Editing a minibinder against a bacterial DUF4440 domain-containing protein

Target sequence: MEELHEVAAALRAREPLFHREAFGLTREYHERMTESDFWEVGASGRRYSREYIIESLEKRYASLIRTTWYIEDFQCREIAEQNYLVTYTLFQGERLSRRSTIWRRSGSDWKVVYHQGTLVE

Starting binder sequence: GKFNFFFKNFSEEEKKILAKALSSFDDEELEIAKRLLKGNKSFQKALDALKKLAKEVKDNGGKPTDEQQRKIDLLQSYLYSTIWTALR

Computed backbone of the complex, before any changes:
């Protein structure tokens, strides 16, 4: 439990995925924090490849405005050795989505394996 | 095509002002965003504000002042970020 608590805190600091600019904004950072076969499904249902997301993040971070957010119900559990599932509810204004991210520990680094959002009406 | 839903009743010059934010998304993304942002009051307000600002620019000879350009940049950034967030 102590180890899982430390893992949960580290991953909580990294979520919501791609909204934690303090960890890095560069293409190099995003390449390091994603597995080579990373992909995701946005809350819209649209599937996104790793390369598409990295390219889109370069454009997003050139933007002057960020949306606000907060999360609730953060949970973290180990699903295999050094692989963790985090789940949470994401609020962006009146927009509500359920999120799941699979993270893999790689030495002192964290790499995202998969992310999925599901829009809640 | 891809700009018609967001730019209803916009002139061609007004559409040019908005194209930067929307050119970053493919046709499927824009169709999804159109559906998801239907009825979003803040997003509609931003579109209305940009339409009004674009008309002011047109009425003043088609070149924005520095203040107008700053407002255009902020609105474009808001539109981009809102669409990006809705898709993700």
């Amino acid at each position: 439990m102590e180890e899982l608590h430390e893992v949960a805190a580290a991953l909580r600091a990294r979520e919501p995925l791609f909204h934690r600019e303090a960890f890095g904004l560069t293409r190099e950072y995003h390449e390091r924090m994603t597995e080579s076969d990373f992909w995701e499904v946005g809350a819209s249902g649209r599937r996104y490849s790793r390369e598409y997301i990295i390219e889109s993040l370069e454009k997003r971070y050139a933007s002057l405005i960020r949306t606000t957010w907060y999360i609730e119900d953060f949970q973290c559990r180990e699903i295999a050795e050094q692989n963790y599932l985090v789940t949470y509810t994401l609020f962006q204004g009146e927009r509500l989505s359920r999120r799941s991210t699979i993270w893999r520990r790689s030495g002192s680094d964290w790499k995202v394996v998969y992310h999925q959002g599901t829009l809640v009406e | 095509g891809k700009f018609n839903f967001f730019f209803k009743n916009f002139s061609e010059e007004e559409k040019k002002i908005l194209a930067k934010a929307l050119s970053s998304f493919d046709d499927e993304e824009l169709e999804i965003a159109k559906r998801l942002l239907k009825g979003n009051k803040s997003f509609q307000k931003a579109l209305d504000a940009l339409k009004k600002l674009a008309k002011e620019v047109k009425d003043n000879g088609g070149k924005p002042t520095d203040e107008q350009q700053r407002k255009i940049d902020l609105l474009q950034s808001y539109l981009y970020s809102t669409i990006w967030t809705a898709l993700r």

All structures here are computer models, and every effect on binding is predicted from their interfaces rather than measured.

1. Glu29Asp + Ser81Glu is predicted to strengthen binding, and this design becomes the parent, the base for further edits. In the binder's second helix, Asp29 keeps hydrogen bonds to target Tyr48 and Tyr52 and forms a salt bridge with Arg46. In its fourth helix, Glu81 trades a hydrogen bond to target Ser63 for a salt bridge with Arg60 and hydrogen bonds to Thr67. Each carboxylate now meets an arginine, so either could contribute.

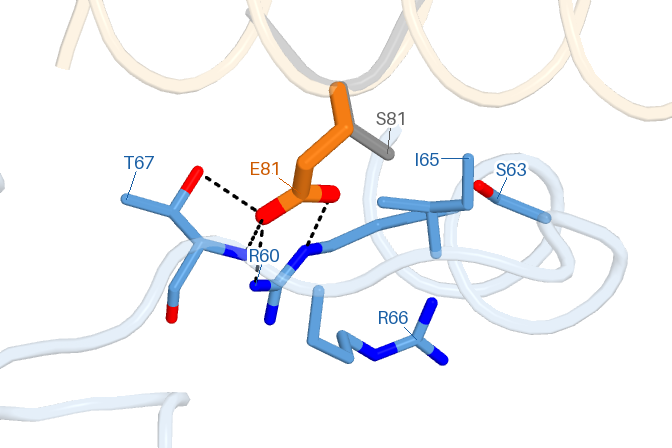
Ser81Glu near target Arg60, Ser63 and Thr67, with the old side chain gray, the new one orange and target residues blue. The close-ups each come from a single predicted structure, whose polar contacts are dashed; the discussion ignores those that don't recur across predictions.

2. Leu36Asn + Trp84Glu leaves predicted affinity about the same, and the parent stays. Binder position 36 exchanges packing on target Ser44 for a backbone hydrogen bond to Arg95. Glu84 gives up the indole's contacts with target Ser56, Leu57 and Arg60 and pairs with Arg60 instead. The pose shifts and binder Glu81 loses that same arginine, so the salt bridge is transferred rather than added.

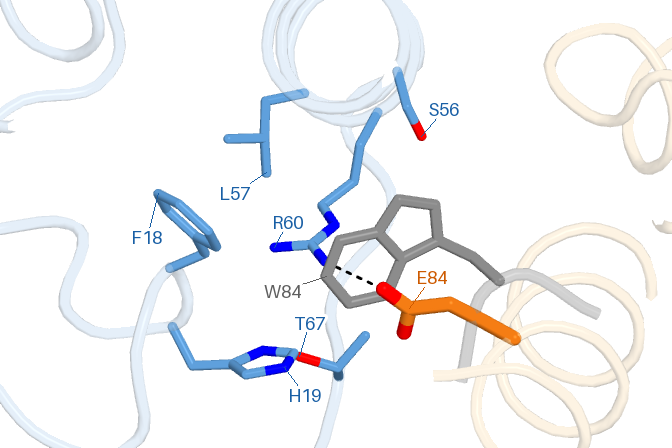
Trp84Glu beside target Ser56, Leu57 and Arg60.

3. With Asp26Met + Thr85Gln, the modelled interface deteriorates. Binder loop residue Asp26 pairs with target Arg46 and lies against Tyr52, whereas neutral methionine finds no lasting partner. In the fourth helix, Gln85 hydrogen-bonds to target Gln92 but loses threonine's packing there and on Thr67. Binder Glu81 also loses its hydrogen bonds to Thr67, so the cost may come from both regions.

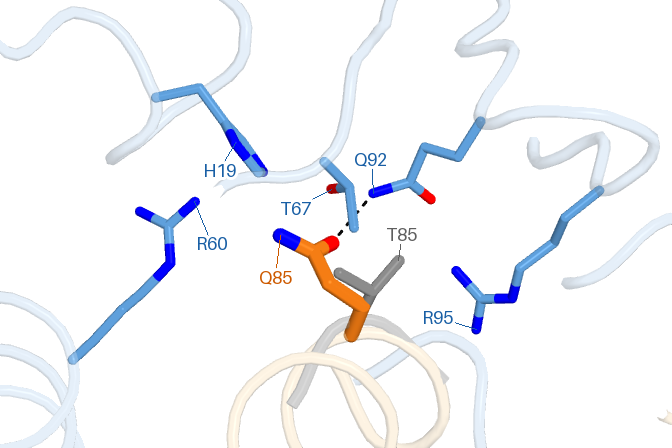
Thr85Gln near target Thr67, Gln92 and Arg95.

4. Thr85Ile + Arg88His is predicted to improve binding, and both edits are kept. Ile85, branched like threonine, preserves packing on target Thr67 and Gln92 without the hydroxyl's hydrogen bond. At the binder's C-terminus, His88 replaces the salt bridge to target Glu40 with a hydrogen bond and leaves Ile53, while holding Ala43, Tyr48 and Arg99. No new contact explains the gain, though less positive charge near target Arg99 may help.

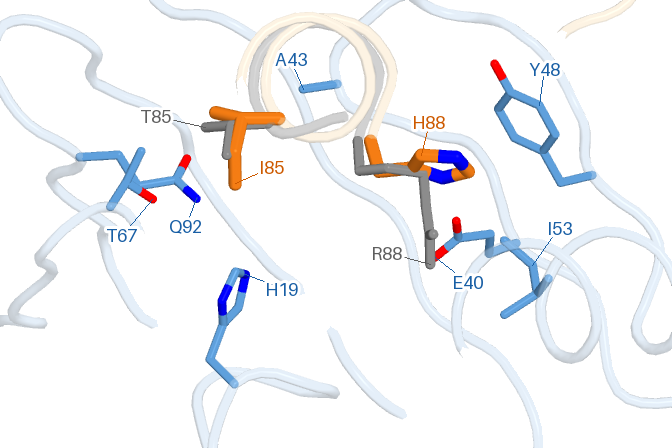
Arg88His and Thr85Ile with target Glu40, Tyr48, Thr67 and Gln92.

5. Predicted affinity decreases sharply with Ser77Asp + His88Arg. In the fourth helix, Asp77 still touches target Ser63 but loses serine's packing on Ile65. Arg88 regains the salt bridge with target Glu40, yet brings its charge close to Arg99. Repulsion is plausible, but earlier parents carried Arg88, and placing a carboxylate near the hydrophobic Ile65 could matter as much.

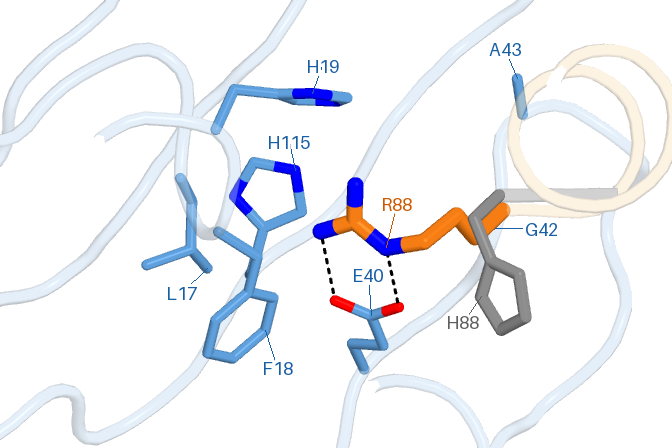
His88Arg near target Phe18, Glu40 and Ala43.

6. Glu81Asp + Trp84Phe + His88Tyr is predicted to impair binding severely. The edits shorten the acid that reaches target Arg60, remove the ring nitrogen that bonds to Ser56, and enlarge the residue facing Glu40. The variant cannot be placed reliably on the target, so its contacts offer no explanation.

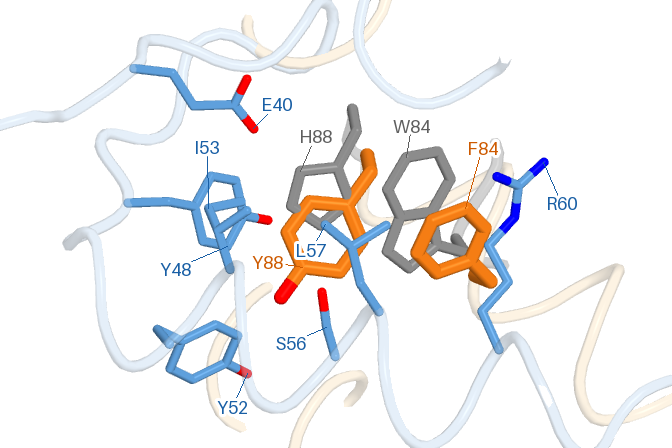
His88Tyr and Trp84Phe overlaid on the parent's pose, near target Glu40, Tyr48, Ser56 and Arg60.

7. Asp59Lys + Tyr80Phe makes little difference to predicted binding and is not kept. Binder position 59, in the third helix, has no persistent target contact with either charge. In the fourth helix, Phe80 loses tyrosine's hydrogen bond to the backbone of target Ser56 but still packs on Lys59 and Arg60, suggesting that the hydroxyl is dispensable.

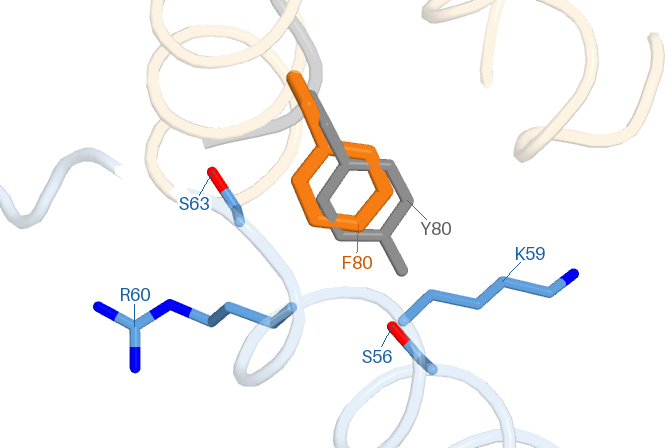
Tyr80Phe beside target Ser56, Lys59 and Arg60.

8. Ile32His + Leu36Trp, both in the second helix, is predicted to weaken binding. His32 keeps isoleucine's packing on target Arg46 and adds a hydrogen bond to the Ser44 backbone, while Trp36 extends beyond Ser44 to Leu119. Elsewhere, binder Ser24 loses target Lys59 and binder Asp26 loses its packing on Tyr52. The larger rings may gain their contacts at the expense of the nearby loop's fit.

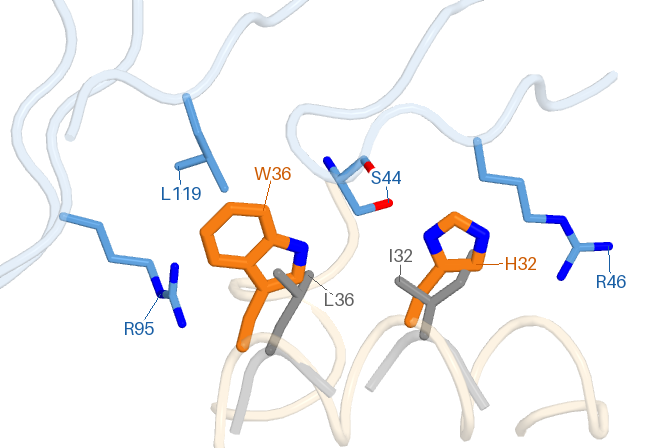
Ile32His and Leu36Trp near target Ser44, Arg46 and Leu119.

9. The modelled interface deteriorates markedly with Asp26Phe + Leu87Trp. Phe26 still lies against target Tyr52 but loses the backbone hydrogen bond to it and the salt bridge with Arg46. Trp87, ending the fourth helix, keeps leucine's backbone bonds to target Ser44 and spreads over Tyr48, Tyr52, Ile53 and Ser56. Binder Asp29 and His88 both stop packing on Tyr48, so crowding may compound the lost charge pair.

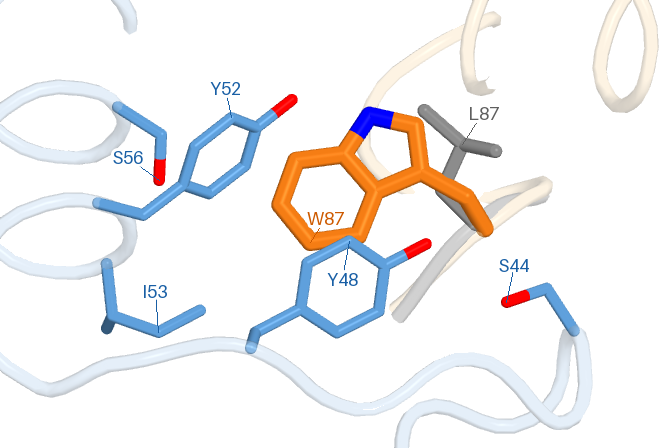
Leu87Trp against target Tyr48, Tyr52, Ile53 and Ser56.

10. Predicted affinity increases with Ala19Lys + Ser24Ala + Tyr80Phe, and all three pass into the parent. Binder position 19, in the first helix, stays clear of the target. Loop residue Ala24 keeps serine's packing on target Lys59 and adds packing and a backbone hydrogen bond to Ser56, while Phe80 rests on Ser56 and Arg60. Binder Ser23, Asp26 and Ser77 gain hydrogen bonds to target Lys59, Tyr52 and Ile65, respectively. Since Phe80 brings no gain in step 7, closer seating of the loop is a plausible cause, though no edit is isolated.

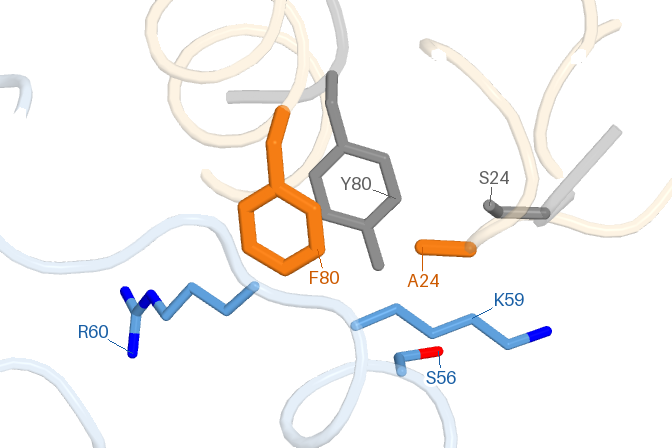
Tyr80Phe and Ser24Ala around target Ser56, Lys59 and Arg60.

11. Lys55Arg + Asp59Lys + Gln76Arg leaves the modelled interface about as good as before, and the parent stands. Binder positions 55 and 59, in the third helix, engage the target neither before nor after. In the fourth helix, Arg76 reaches target Tyr61, which glutamine does not. Arginine often packs well on aromatic rings, but this contact brings no evident benefit.

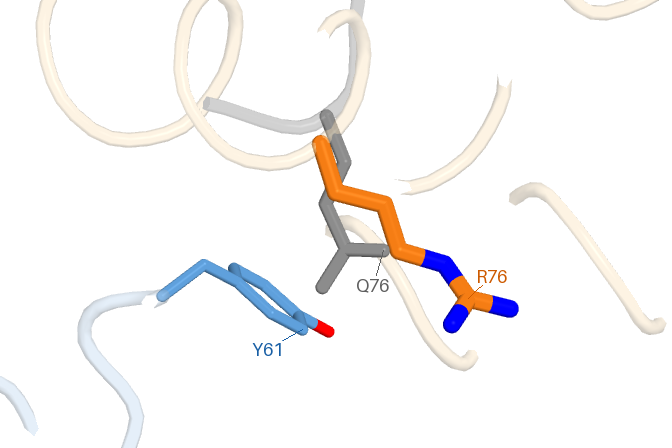
Gln76Arg beside target Tyr61.

12. Phe80Tyr + His88Gln is predicted to impair binding. Tyr80 recovers its hydrogen bond to the backbone of target Ser56, while binder Ala24 loses its own bond to that residue and binder Ser23 loses its bond to Lys59. The hydroxyl may compete with the loop. Gln88 keeps the backbone bonds to target Ala43 and Arg99 but lacks histidine's contacts with Glu40 and Tyr48, another possible cost.

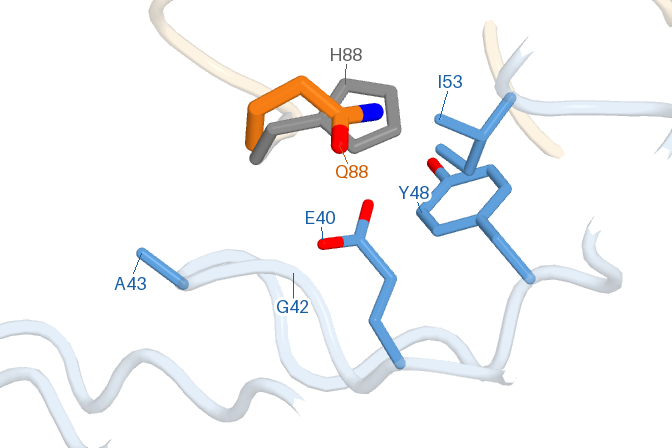
His88Gln near target Glu40, Ala43 and Tyr48.

13. Predicted affinity is essentially unchanged by Ser42Lys + Leu47Val, and neither edit is retained. Both lie in the binder's third helix, where neither old nor new side chains hold the target. A salt bridge appears between binder Glu81 and target Arg20 without shifting the result.

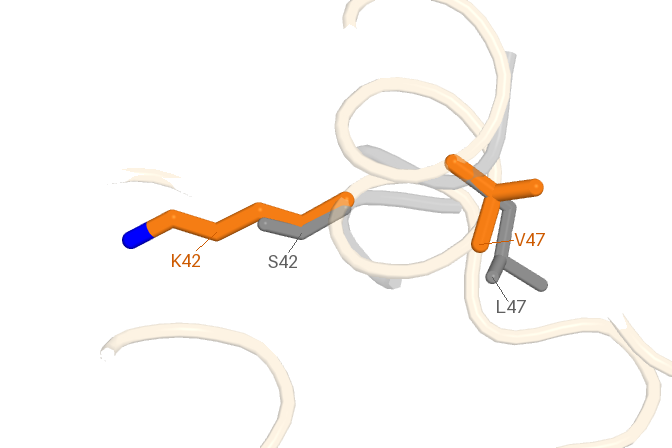
Ser42Lys and Leu47Val, with no target residue close enough to be drawn.

14. Ala24Asp + Trp84Ile + Ala86Tyr is predicted to weaken binding. Asp24 touches target Lys59 without forming a salt bridge and loses alanine's hold on Ser56. Ile84 packs only on target Arg60, giving up the indole's contacts with Phe18, Ser56 and Leu57. Its fourth-helix neighbor Tyr86 adds packing on target Arg95, apparently too little to compensate.

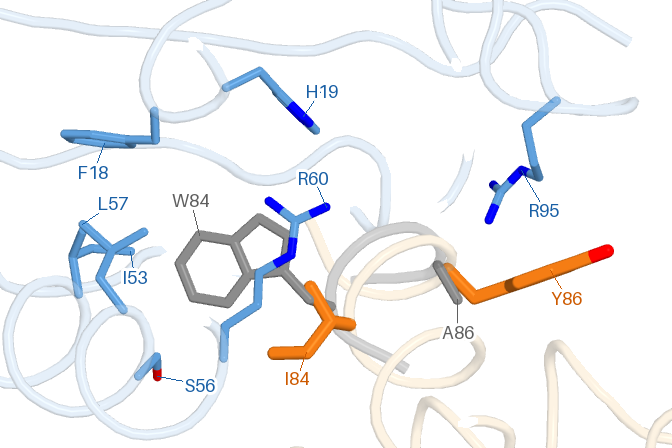
Trp84Ile and Ala86Tyr near target Phe18, Leu57, Arg60 and Arg95.

15. With Ala24Leu + Ile32Ser + Asp73Ala, predicted affinity decreases. Like aspartate, Leu24 keeps target Lys59 but loses Ser56, and binder Ser23 again loses its hydrogen bond, suggesting that the loop has little room. Ser32 gives up packing on target Arg46 and only grazes Ser44. Binder position 73, in the fourth helix, merely brushes target Leu64 in either form.

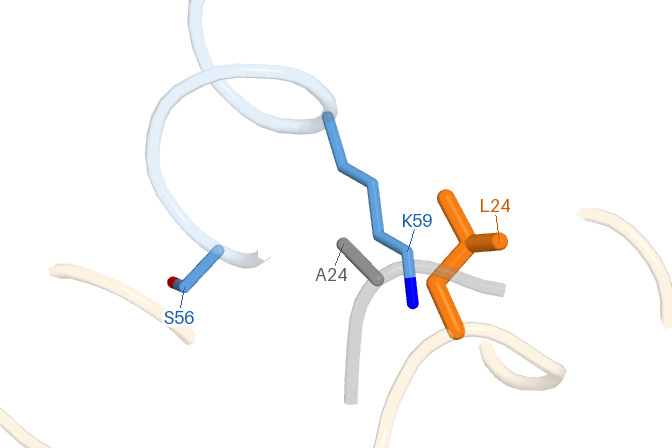
Ala24Leu beside target Ser56 and Lys59.

16. Asp29Ile + Ser77Leu + His88Phe is predicted to weaken binding greatly. Ile29 touches target Arg46 and Tyr48 but loses aspartate's salt bridge and hydrogen bonds. Leu77 packs on target Ser63 and Ile65 without serine's bonds to the Tyr61 and Ile65 backbones. Phe88 loses target Glu40 while adding packing on Tyr52, Ile53 and Ser56. Hydrophobic contact seems a poor substitute for these polar pairings, though the individual costs are unknown.

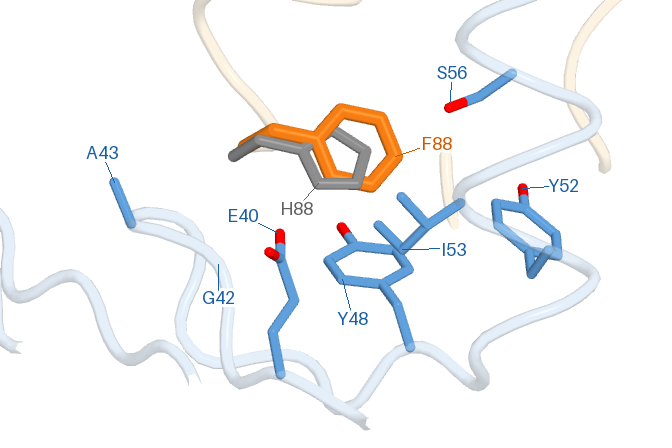
His88Phe near target Glu40, Tyr48, Tyr52 and Ile53.

17. Asp26Arg + Leu87Gln brings a large decrease in predicted affinity. Arg26 still packs on target Tyr52 but loses the hydrogen bonds to it, and puts a positive charge where aspartate pairs with Arg46. Gln87 retains leucine's backbone bonds to target Ala43 and Ser44. The contacts point toward position 26, although a cost from the polar glutamine cannot be excluded.

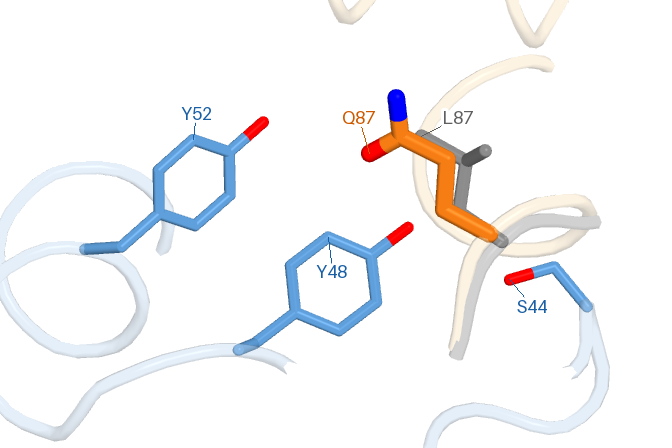
Leu87Gln near target Ser44, Tyr48 and Tyr52.

The best design is the parent from step 10, predicted to bind far more strongly than the start. It carries Ala19Lys + Ser24Ala + Glu29Asp + Tyr80Phe + Ser81Glu + Thr85Ile + Arg88His, and its interface is modelled with confidence.

Final binder sequence: GKFNFFFKNFSEEEKKILKKALSAFDDEDLEIAKRLLKGNKSFQKALDALKKLAKEVKDNGGKPTDEQQRKIDLLQSYLFETIWIALH

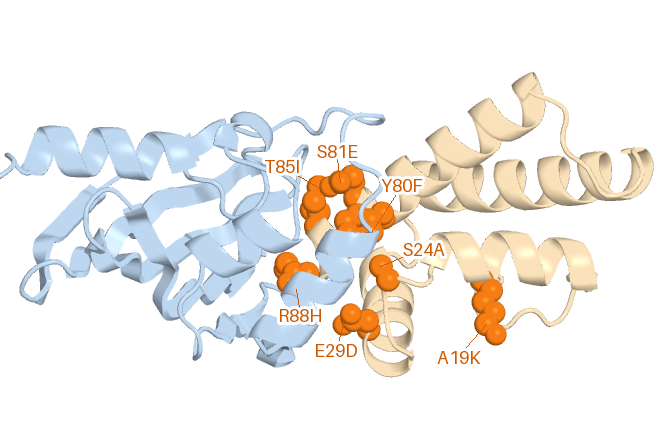
The final complex, with the target pale blue, the binder pale orange and side chains that differ from the start as orange spheres.

Against this target, the predictions favor acids facing its arginines. Binder Asp26, Glu28 and Asp29 gather around target Arg46, with the aspartates also bonding to Tyr52 and Asp29 to Tyr48, while binder Glu81 pairs with target Arg60. They also favor a small residue at binder position 24, where alanine fits against target Ser56 and Lys59, and compact aliphatic residues at 32 and 36, against target Arg46 and Ser44.

Along the binder's fourth helix, the preferred pattern is Ser77 bonding to the target backbone, Phe80 and Trp84 packing around target Ser56, and branched Ile85 on target Thr67 and Gln92, though tryptophan is replaced without net predicted loss in step 2. Binder residues 85 to 88 attach through their backbone to target Ala43, Ser44, Arg95 and Arg99. Histidine suits position 88, meeting both target Glu40 and Tyr48 without arginine's fixed charge.

The predictions argue against removing the acids at binder positions 26 and 29, enlarging 24 or 77, adding bulky rings at 32, 36 or 87, and replacing His88. Edits in the third helix show little effect. Because every step combines edits, these preferences are inferred from patterns rather than established for single residues.